Shaping an antibody Fv against a bacterial DUF2442 domain-containing protein

The binder covers a patch of the target where strands, loops and helices meet, and where aromatic and aliphatic side chains lie among many basic ones.

Target: MVNVISAEPFGDYRLRIQLSDGRKGLFDVSPYLDKGIFHELREPNYFRRVTVAFGGVAWPHEQDFSVSVLYVIRQDKRRRK

Starting design: VH: QVQLVQSGAEVKKPGSSVKVSCKASGGNFNQGIYSWVRQAPGQGLEWMGSIIPEFDEINYAQKFQGRVTITADESTSTAYMELSSLRSEDTAVYYCARQDGDYIIHWGQGTLVTVSS VL: DIQMTQSPSSVSASVGDRVTITCRASQGIFASLNWYQQKPGKAPKLLIYAASSLASGVPSRFSGSGSGTDFTLTISSLQPEDFATYYCQQGRSGTTFGQGTKVEIK

Structure prediction before any mutation:
Amino acid sequence: MVNVISAEPFGDYRLRIQLSDGRKGLFDVSPYLDKGIFHELREPNYFRRVTVAFGGVAWPHEQDFSVSVLYVIRQDKRRRK
Amino acid sequence: QVQLVQSGAEVKKPGSSVKVSCKASGGNFNQGIYSWVRQAPGQGLEWMGSIIPEFDEINYAQKFQGRVTITADESTSTAYMELSSLRSEDTAVYYCARQDGDYIIHWGQGTLVTVSS
Amino acid sequence: DIQMTQSPSSVSASVGDRVTITCRASQGIFASLNWYQQKPGKAPKLLIYAASSLASGVPSRFSGSGSGTDFTLTISSLQPEDFATYYCQQGRSGTTFGQGTKVEIK
């Protein structure tokens, strides 16, 4: 089972994600910023409050992305498979 | 604490190229975002482009697309910016900088590049 | 590319004056706007990030406000060491600087 083990802001409304299997990638949140409760993520100081939760990522006011988000992350050059 | 040390000043002829280096220390080089920003004498700051070495993601300002090449060498913790087809208008101080997310807190000392015939 | 327009281009002020500098983005950038101070011969220094958050070690007389397209940097009581050029920079999509505002002591 693959889970998110770290997530941190990385510019341009992106997250640097590390997975339990050693993969690393960038996830772009910007397509979601116009959708419902995700509007709040536009605020950079709030965006920074992302944490790992239940194998994915979450913010304090219940915005979240499941591990299925991982299907679209851009992997680092050392782990491109 | 991150420190950025750039290569020394250069004098170039029009039509030639220049490659400026930026050696990083005090952090994880591969996980950084490195930008190049220039400043012509008496002028403002002008972003040229950036690289994310971990993902080999390179972005160029539209003005410099086709003339600038930004690279990184993980083994030496060094970023590079090469500007080709130099003109007198390219005379400037060239800064490398490291971002913390969407803002810059670490700047190199700057490299003066003078283009004169 | 997102264009950043600063106003004024320069301001002449006395120690103790309140100085206000504005920055306008050509399209919405939420609160992804940063302010830098640059003194002659030196690299820029971060003052404000995320429109209103004070960078570490920056005096409280500096403040930032705004969201969307219109932003303001305020120096509540100008000091001799605040004589410098100030730049805004958008961080929503890539990086773009304003043209700068020179603050001169009268």
């Amino acid at each position: 089972m693959v889970n998110v083990i770290s997530a941190e802001p990385f510019g341009d409304y992106r997250l640097r994600i590390q997975l339990s299997d050693g993969r690393k990638g960038l996830f772009d949140v910007s397509p979601y910023l116009d959708k419902g409760i995700f509007h709040e993520l536009r605020e950079p100081n709030y965006f920074r409050r992302v944490t790992v939760a239940f194998g994915g990522v979450a913010w304090p006011h219940e915005q979240d992305f499941s591990v299925s988000v991982l299907y679209v992350i851009r992997q680092d050059k050392r782990r491109r498979k | 604490q991150v420190q950025l040390v750039q290569s020394g000043a250069e004098v170039k002829k029009p039509g030639s190229s220049v490659k400026v280096s930026c050696k990083a220390s005090g952090g994880n080089f591969n996980q950084g975002i490195y930008s190049w920003v220039r400043q012509a004498p008496g002028q403002g700051l002008e972003w040229m482009g950036s690289i994310i070495p971990e993902f080999d993601e390179i972005n160029y300002a539209q003005k410099f697309q086709g003339r600038v090449t930004i690279t990184a060498d993980e083994s030496t913790s060094t970023a590079y910016m090469e500007l080709s087809s130099l003109r007198s208008e390219d005379t400037a101080v060239y800064y490398c900088a490291r971002q913390d997310g969407d803002y810059i807190i670490h700047w190199g000392q700057g490299t003066l590049v003078t283009v004169s015939s | 590319d997102i264009q950043m327009t600063q106003s004024p281009s320069s301001v002449s002020a006395s120690v103790g004056d309140r100085v206000t500098i504005t920055c306008r983005a050509s399209q919405g950038i939420f609160a992804s706007l940063n302010w830098y101070q640059q003194k002659p011969g030196k690299a820029p220094k971060l003052l404000i990030y995320a429109a209103s958050s004070l960078a570490s070690g920056v005096p409280s007389r500096f403040s930032g406000s705004g969201s969307g397209t219109d932003f303001t940097l305020t120096i509540s009581s100008l000091q001799p060491e605040d004589f410098a050029t100030y730049y805004c920079q958008q961080g929503r999509s890539g990086t773009t600087f304003g043209q700068g505002t020179k603050v001169e002591i009268k």

HC and LC mark the binder's heavy and light chains, each numbered sequentially rather than by an antibody scheme. Residues without either label belong to the target. Each trial makes its swaps on the template, the best design so far. All structures and binding effects here are model predictions, and experiments might show otherwise.

1. The first trial pairs HC p.Asn30Gln with HC p.Ile33Phe, both in CDR-H1. HC Asn30 has no lasting contact, while HC Ile33 rests against Phe10 on a target strand. Computed for this pair: essentially unaltered binding, so the template stays. HC Gln30 also finds no partner, and HC Phe33 takes over the contact with Phe10. The ring seems to offer little that isoleucine does not.

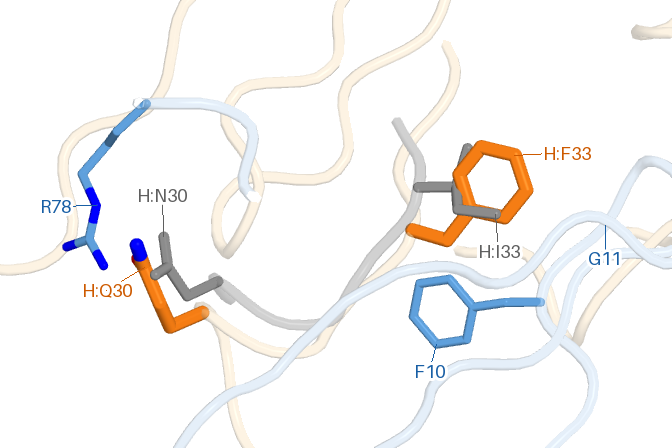
HC p.Ile33Phe and HC p.Asn30Gln with Phe10, Gly11 and Arg78, showing old side chains in gray, new ones in orange and target residues in blue. Here and below, any dashes link polar atoms that lie close in one sampled model; a bond that most other predictions lack is treated as absent in the text.

2. Next come HC p.Asn30Arg and LC p.Ser32His. HC Asn30 is unengaged, and LC Ser32, in CDR-L1, hydrogen-bonds to Tyr13. The variant is predicted to bind far less avidly than the template and is dropped. No reliable complex emerges. Histidine may crowd Tyr13, or arginine may be repelled by the basic surface.

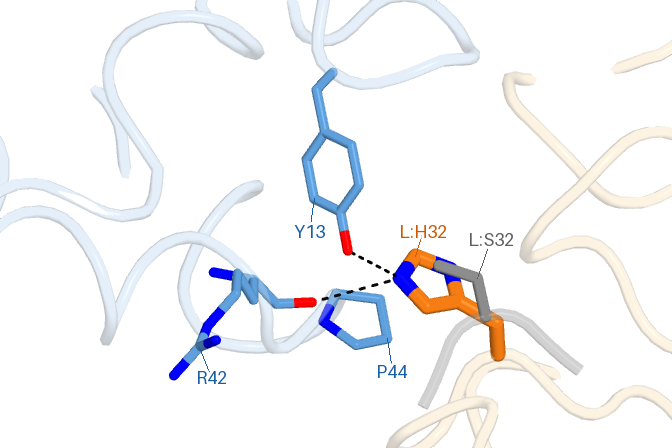
LC p.Ser32His with Tyr13, Arg42 and Pro44.

3. HC p.Pro53Ser and HC p.Phe55Leu alter CDR-H2. The HC Pro53 backbone hydrogen-bonds to Lys77. HC Phe55 lies against Lys24, Gly25, Leu26, Gln75 and Asp76, with backbone hydrogen bonds to Arg74 and Arg80. The predicted affinity trails the template's by a wide margin, and the binder's placement becomes uncertain. Serine may loosen the loop, and leucine lacks a flat ring to lay across the strand.

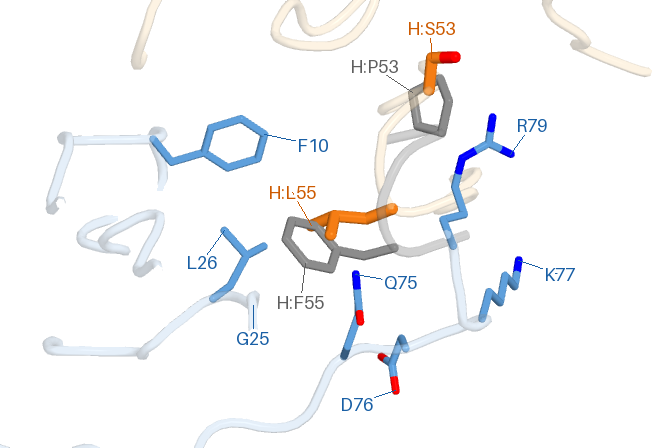
HC p.Phe55Leu and HC p.Pro53Ser with Phe10, Gly25, Leu26 and Gln75 to Lys77.

4. HC p.Gln99Lys in CDR-H3 accompanies LC p.Thr95Ser in CDR-L3. Neither original residue consistently touches the target. The pair is a predicted improvement and becomes the template. The new residues make no steady contact either. Elsewhere, HC Asp102 meets Gly11, the backbones of HC Gln31 and LC Ala31 hydrogen-bond to Arg16 and Tyr13 respectively, and LC Ser32 loses its bond to Tyr13. The effect looks indirect and cannot be assigned to one swap.

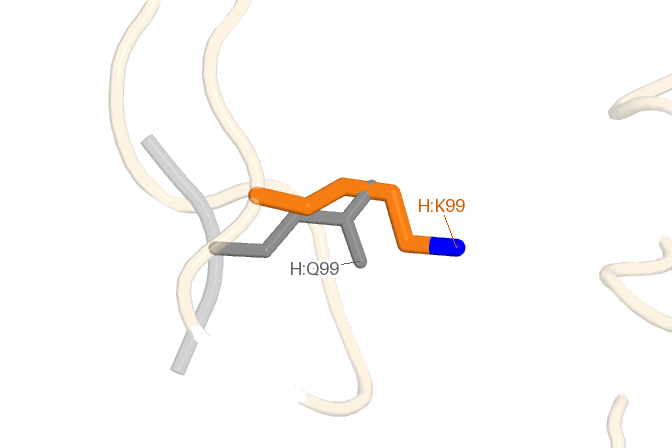
HC p.Gln99Lys, with no target residue near enough to draw.

5. HC p.Gly32Ala and HC p.Ile33Thr change neighbors in CDR-H1, the first without a target partner and the second against Phe10. Computed for these swaps: tighter binding, so both enter the template. HC Ala32 stays out of contact and HC Thr33 only grazes Phe10. HC Phe55 gains packing on Lys24, while HC Gln31 loses its backbone bond to Arg16. These contacts do not clearly explain the gain, though alanine may stiffen the loop.

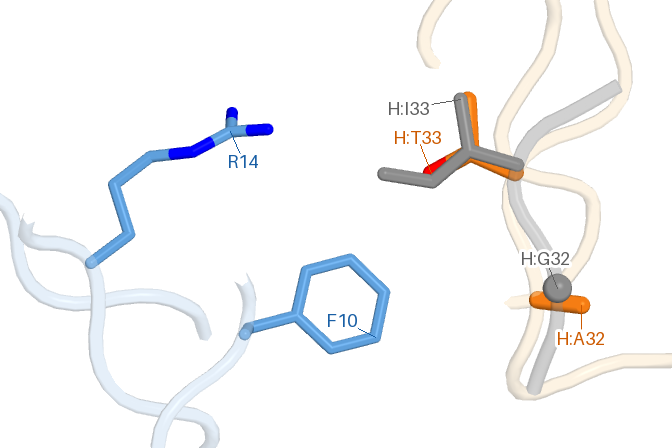
HC p.Ile33Thr and HC p.Gly32Ala with Phe10 and Arg14.

6. HC p.Phe55Trp is combined with LC p.Ser53Ala. HC Phe55 covers Lys24 to Leu26, whereas LC Ser53, in CDR-L2, merely brushes Asn45 and Arg48. This variant is expected to bind much less avidly than the template, and no dependable arrangement is found. Since the serine contributes little contact, tryptophan is the likelier cause, perhaps being too large for the site.

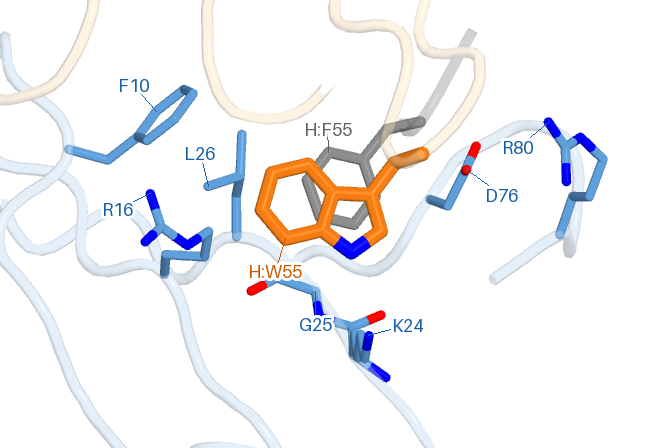
HC p.Phe55Trp with Phe10, Arg16, Lys24 to Leu26, Asp76 and Arg80.

7. This trial joins HC p.Gly101Leu, HC p.Asp102Gln and LC p.Phe30Glu. HC Gly101 skims Pro9 to Gly11, HC Asp102 forms a salt bridge with Arg48, and LC Phe30 nestles among Tyr13, Leu33 and Arg42. The predicted affinity falls far short of the template's, and the model cannot place the binder with confidence. Any swap could be responsible: one adds bulk near the target, one removes a charge pair, and one replaces a packed ring with an acid.

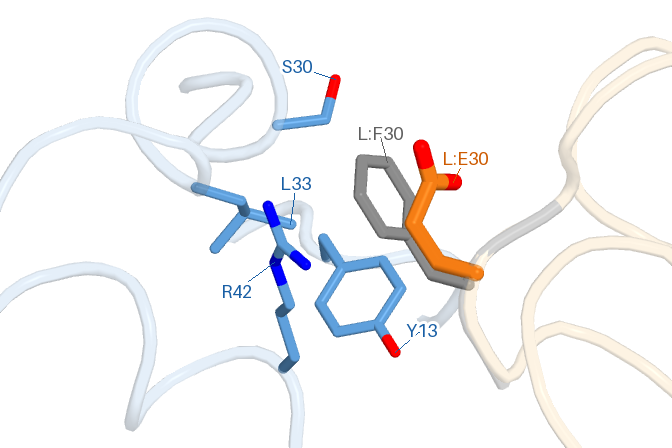
LC p.Phe30Glu, overlaid on the earlier design's pose, with Tyr13, Ser30, Leu33 and Arg42.

8. HC p.Tyr103Lys comes with LC p.Gly91Ser. HC Tyr103 has no stable contact, and LC Gly91 lightly touches Asp12 in a target loop. The pair is predicted to be a wash, and the template is unchanged. LC Ser91 hydrogen-bonds to Asp12, whose salt bridge passes from LC Arg92 to HC Lys99, while HC Lys103 sits near the like-charged Arg48. Gains and costs may cancel.

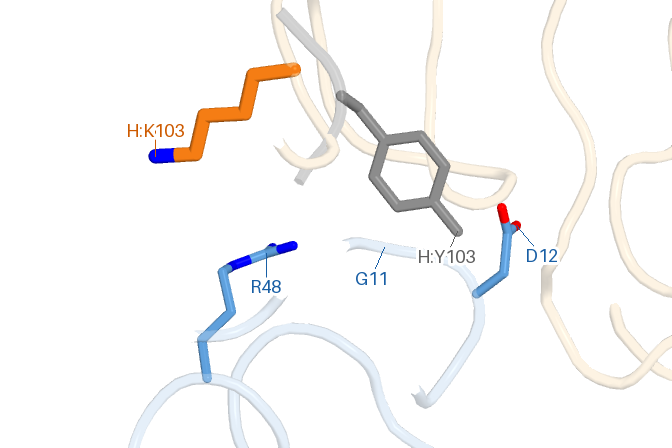
HC p.Tyr103Lys with Gly11, Asp12 and Arg48.

9. HC p.Gln31Glu and HC p.Glu54Tyr both face Arg16, which HC Gln31 leans on and HC Glu54 holds in a salt bridge. Computed for this pair: much weaker binding, with no trustworthy pose. Tyrosine gives up a charge suited to this basic strand, and the new acid at HC 31 apparently cannot compensate.

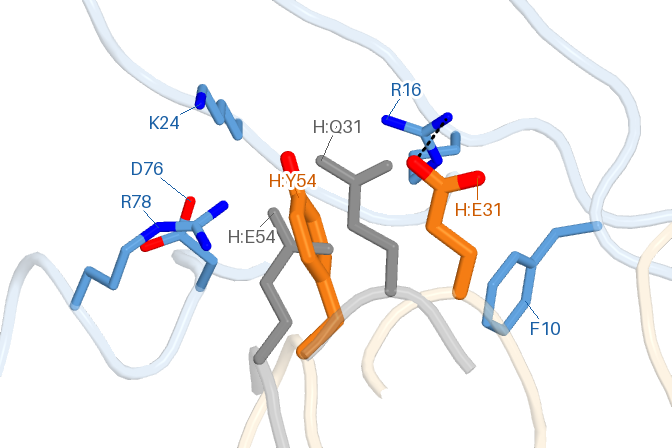
HC p.Glu54Tyr and HC p.Gln31Glu with Phe10, Arg16, Lys24, Asp76 and Arg78.

10. HC p.Phe55Val replaces the ring over Lys24 to Leu26, and LC p.Ser32Ala removes a hydroxyl now bonded to Asp12. The variant is predicted to bind less avidly than the template and is set aside. The binder shifts: HC Val55 meets Leu26, Arg74 and Gln75 and bonds to Arg80 through its backbone, while LC Ala32 just reaches Tyr13. HC Lys99 replaces LC Arg92 at Asp12, and LC Ala31 leaves Pro44. The new contacts seemingly do not repay the lost ring and hydroxyl.

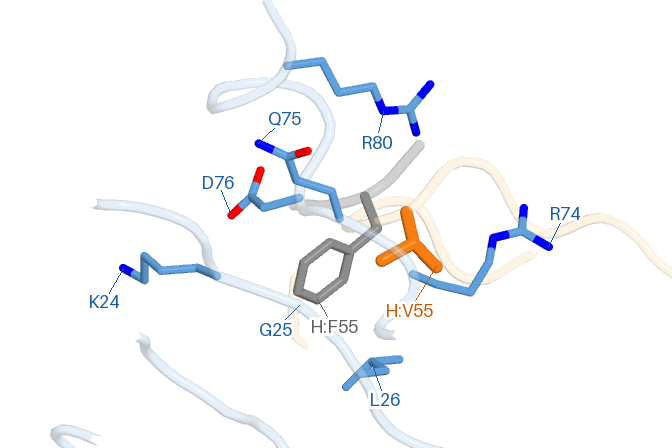
HC p.Phe55Val with Lys24 to Leu26, Arg74 to Asp76 and Arg80.

11. HC p.Glu57Lys reverses a charge paired with Arg14, and LC p.Phe30Gly removes the ring among Tyr13, Leu33 and Arg42. The expected affinity trails far behind the template's, and the docking is unresolved. Repulsion from Arg14, lost packing or both could account for this.

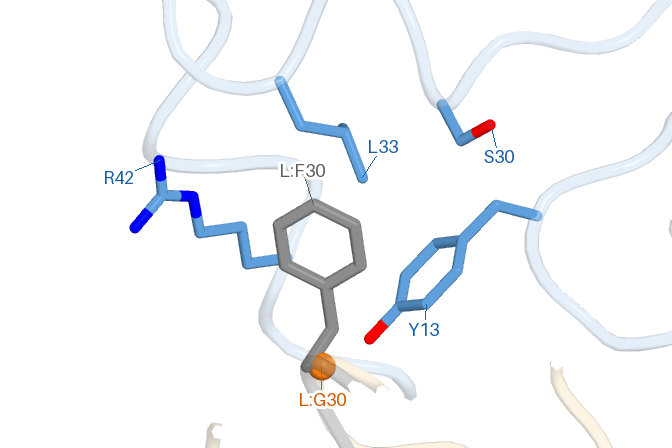
LC p.Phe30Gly, overlaid on the earlier design's pose, with Tyr13, Ser30, Leu33 and Arg42.

12. HC p.Phe55Ile, HC p.Gly101Ala and LC p.Arg92Thr are made together. HC Phe55 covers Lys24 to Leu26, and HC Gly101 skims Pro9 to Gly11. LC Arg92 packs and pairs its charge with Asp12 and hydrogen-bonds to Ser30. The trio is expected to be a major setback, with no convincing complex. Branched isoleucine may mimic the ring poorly, though the other swaps could share the blame.

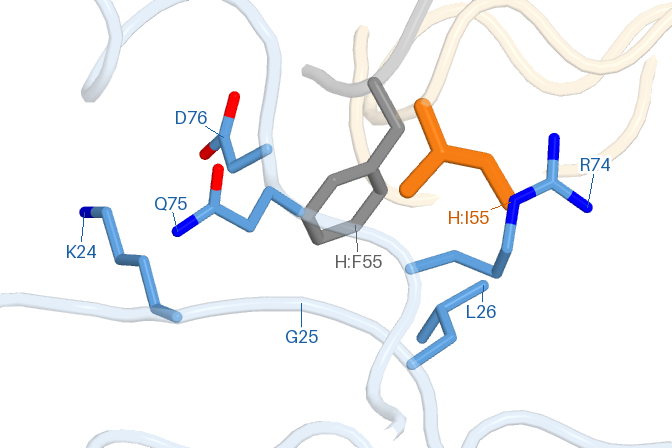
HC p.Phe55Ile with Lys24 to Leu26 and Arg74 to Asp76.

13. HC p.Phe55Lys and LC p.Gly91Lys put positive charges in place of the ring on Lys24 to Leu26 and the glycine beside Asp12. Computed for these swaps: far weaker binding, so neither is kept. The binder docks differently, with HC Lys55 hydrogen-bonded to Thr51 and LC Lys91 salt-bridged to Glu62. Lysine probably suits the original basic surroundings of HC 55 poorly.

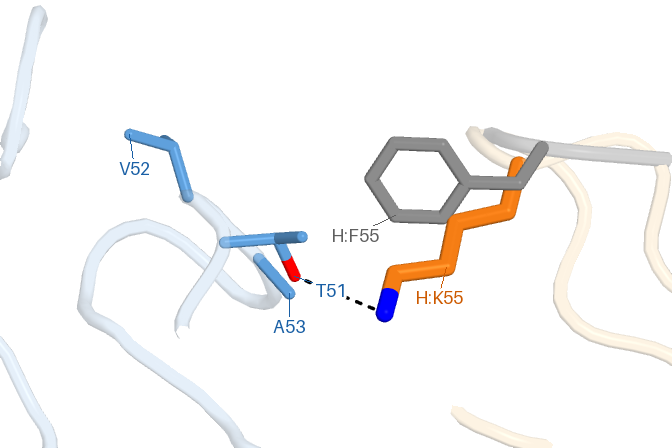
HC p.Phe55Lys with Thr51, Val52 and Ala53, the old binder overlaid on the new pose.

14. HC p.Tyr103Lys and LC p.Gly91Ser return, joined by LC p.Arg92Leu. HC Tyr103 is unengaged, LC Gly91 grazes Asp12, and LC Arg92 holds Asp12 and Ser30. The variant is predicted to bind more avidly than the template and replaces it. LC Leu92 only brushes Asp12, Tyr13 and Ser30, and HC Lys103 again lies near Arg48. Asp12 gains a hydrogen bond from LC Ser91, a salt bridge from HC Lys99 and packing from LC Ser32, while HC Gly101 bonds backbone to backbone with Gly11. Only the leucine separates this from trial 8, so it earns the credit in this background. Arginine may be surplus once HC Lys99 pairs with Asp12.

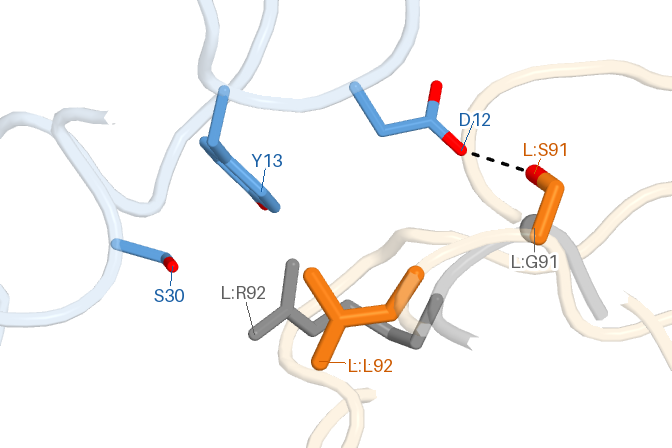
LC p.Arg92Leu and LC p.Gly91Ser with Asp12, Tyr13 and Ser30.

15. HC p.Asn30Val, LC p.Ile29Val and LC p.Ser32Asn are combined. HC Asn30 lightly touches Arg78, LC Ile29 brushes Tyr13, and LC Ser32 packs on and hydrogen-bonds to Asp12. The predicted affinity trails that of the template, which stays. Neither valine keeps a contact, and LC Asn32 turns to Tyr13 and Ser30. HC Gly101 loses its bond to Gly11, and HC Asp102 leaves Pro9 and Arg48 for Gly11 and the like-charged Asp12. Disruption around Asp12 is a plausible cause.

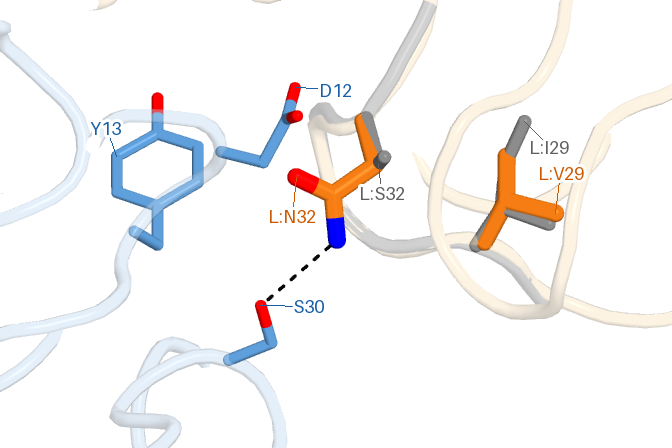
LC p.Ser32Asn and LC p.Ile29Val with Asp12, Tyr13 and Ser30, the old binder overlaid on the new pose.

The best design is the template from trial 14, predicted to bind far better than the start through a confidently modelled interface. It carries HC p.Gly32Ala, p.Ile33Thr, p.Gln99Lys and p.Tyr103Lys, and LC p.Gly91Ser, p.Arg92Leu and p.Thr95Ser.

Final design: VH: QVQLVQSGAEVKKPGSSVKVSCKASGGNFNQATYSWVRQAPGQGLEWMGSIIPEFDEINYAQKFQGRVTITADESTSTAYMELSSLRSEDTAVYYCARKDGDKIIHWGQGTLVTVSS VL: DIQMTQSPSSVSASVGDRVTITCRASQGIFASLNWYQQKPGKAPKLLIYAASSLASGVPSRFSGSGSGTDFTLTISSLQPEDFATYYCQQSLSGSTFGQGTKVEIK

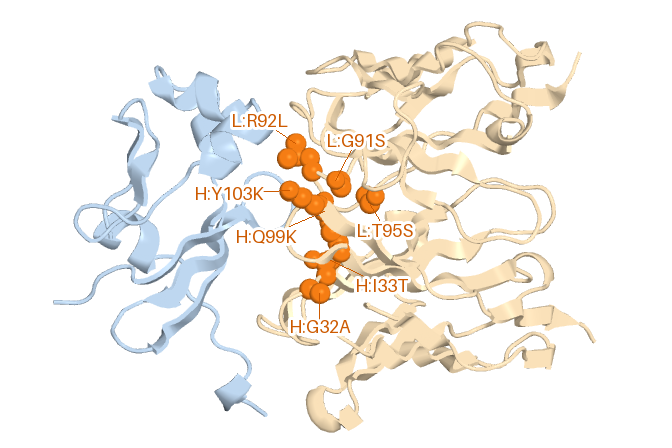
The final complex, with the target pale blue, the binder pale orange and side chains that differ from the start as orange spheres.

The predictions favor two phenylalanines, HC 55 across Lys24 to Leu26 and LC 30 among Tyr13, Leu33 and Arg42. Every variant replacing either fares worse, although each carries other swaps too. They also favor acids facing the target's basic residues: HC Glu54 with Arg16 and Lys24, HC Asp56 with Arg80, HC Glu57 with Arg14, framework HC Glu74 with Arg78, and HC Asp102 with Arg48.

Asp12 appears best served by HC Lys99 and the small hydroxyls of LC Ser32 and LC Ser91, with leucine at LC 92 and glycine at HC 101 beside Gly11. HC 33 seems tolerant. On these predictions, avoid replacing either ring, removing or reversing the paired acids, and enlarging LC Ser32 or HC Gly101.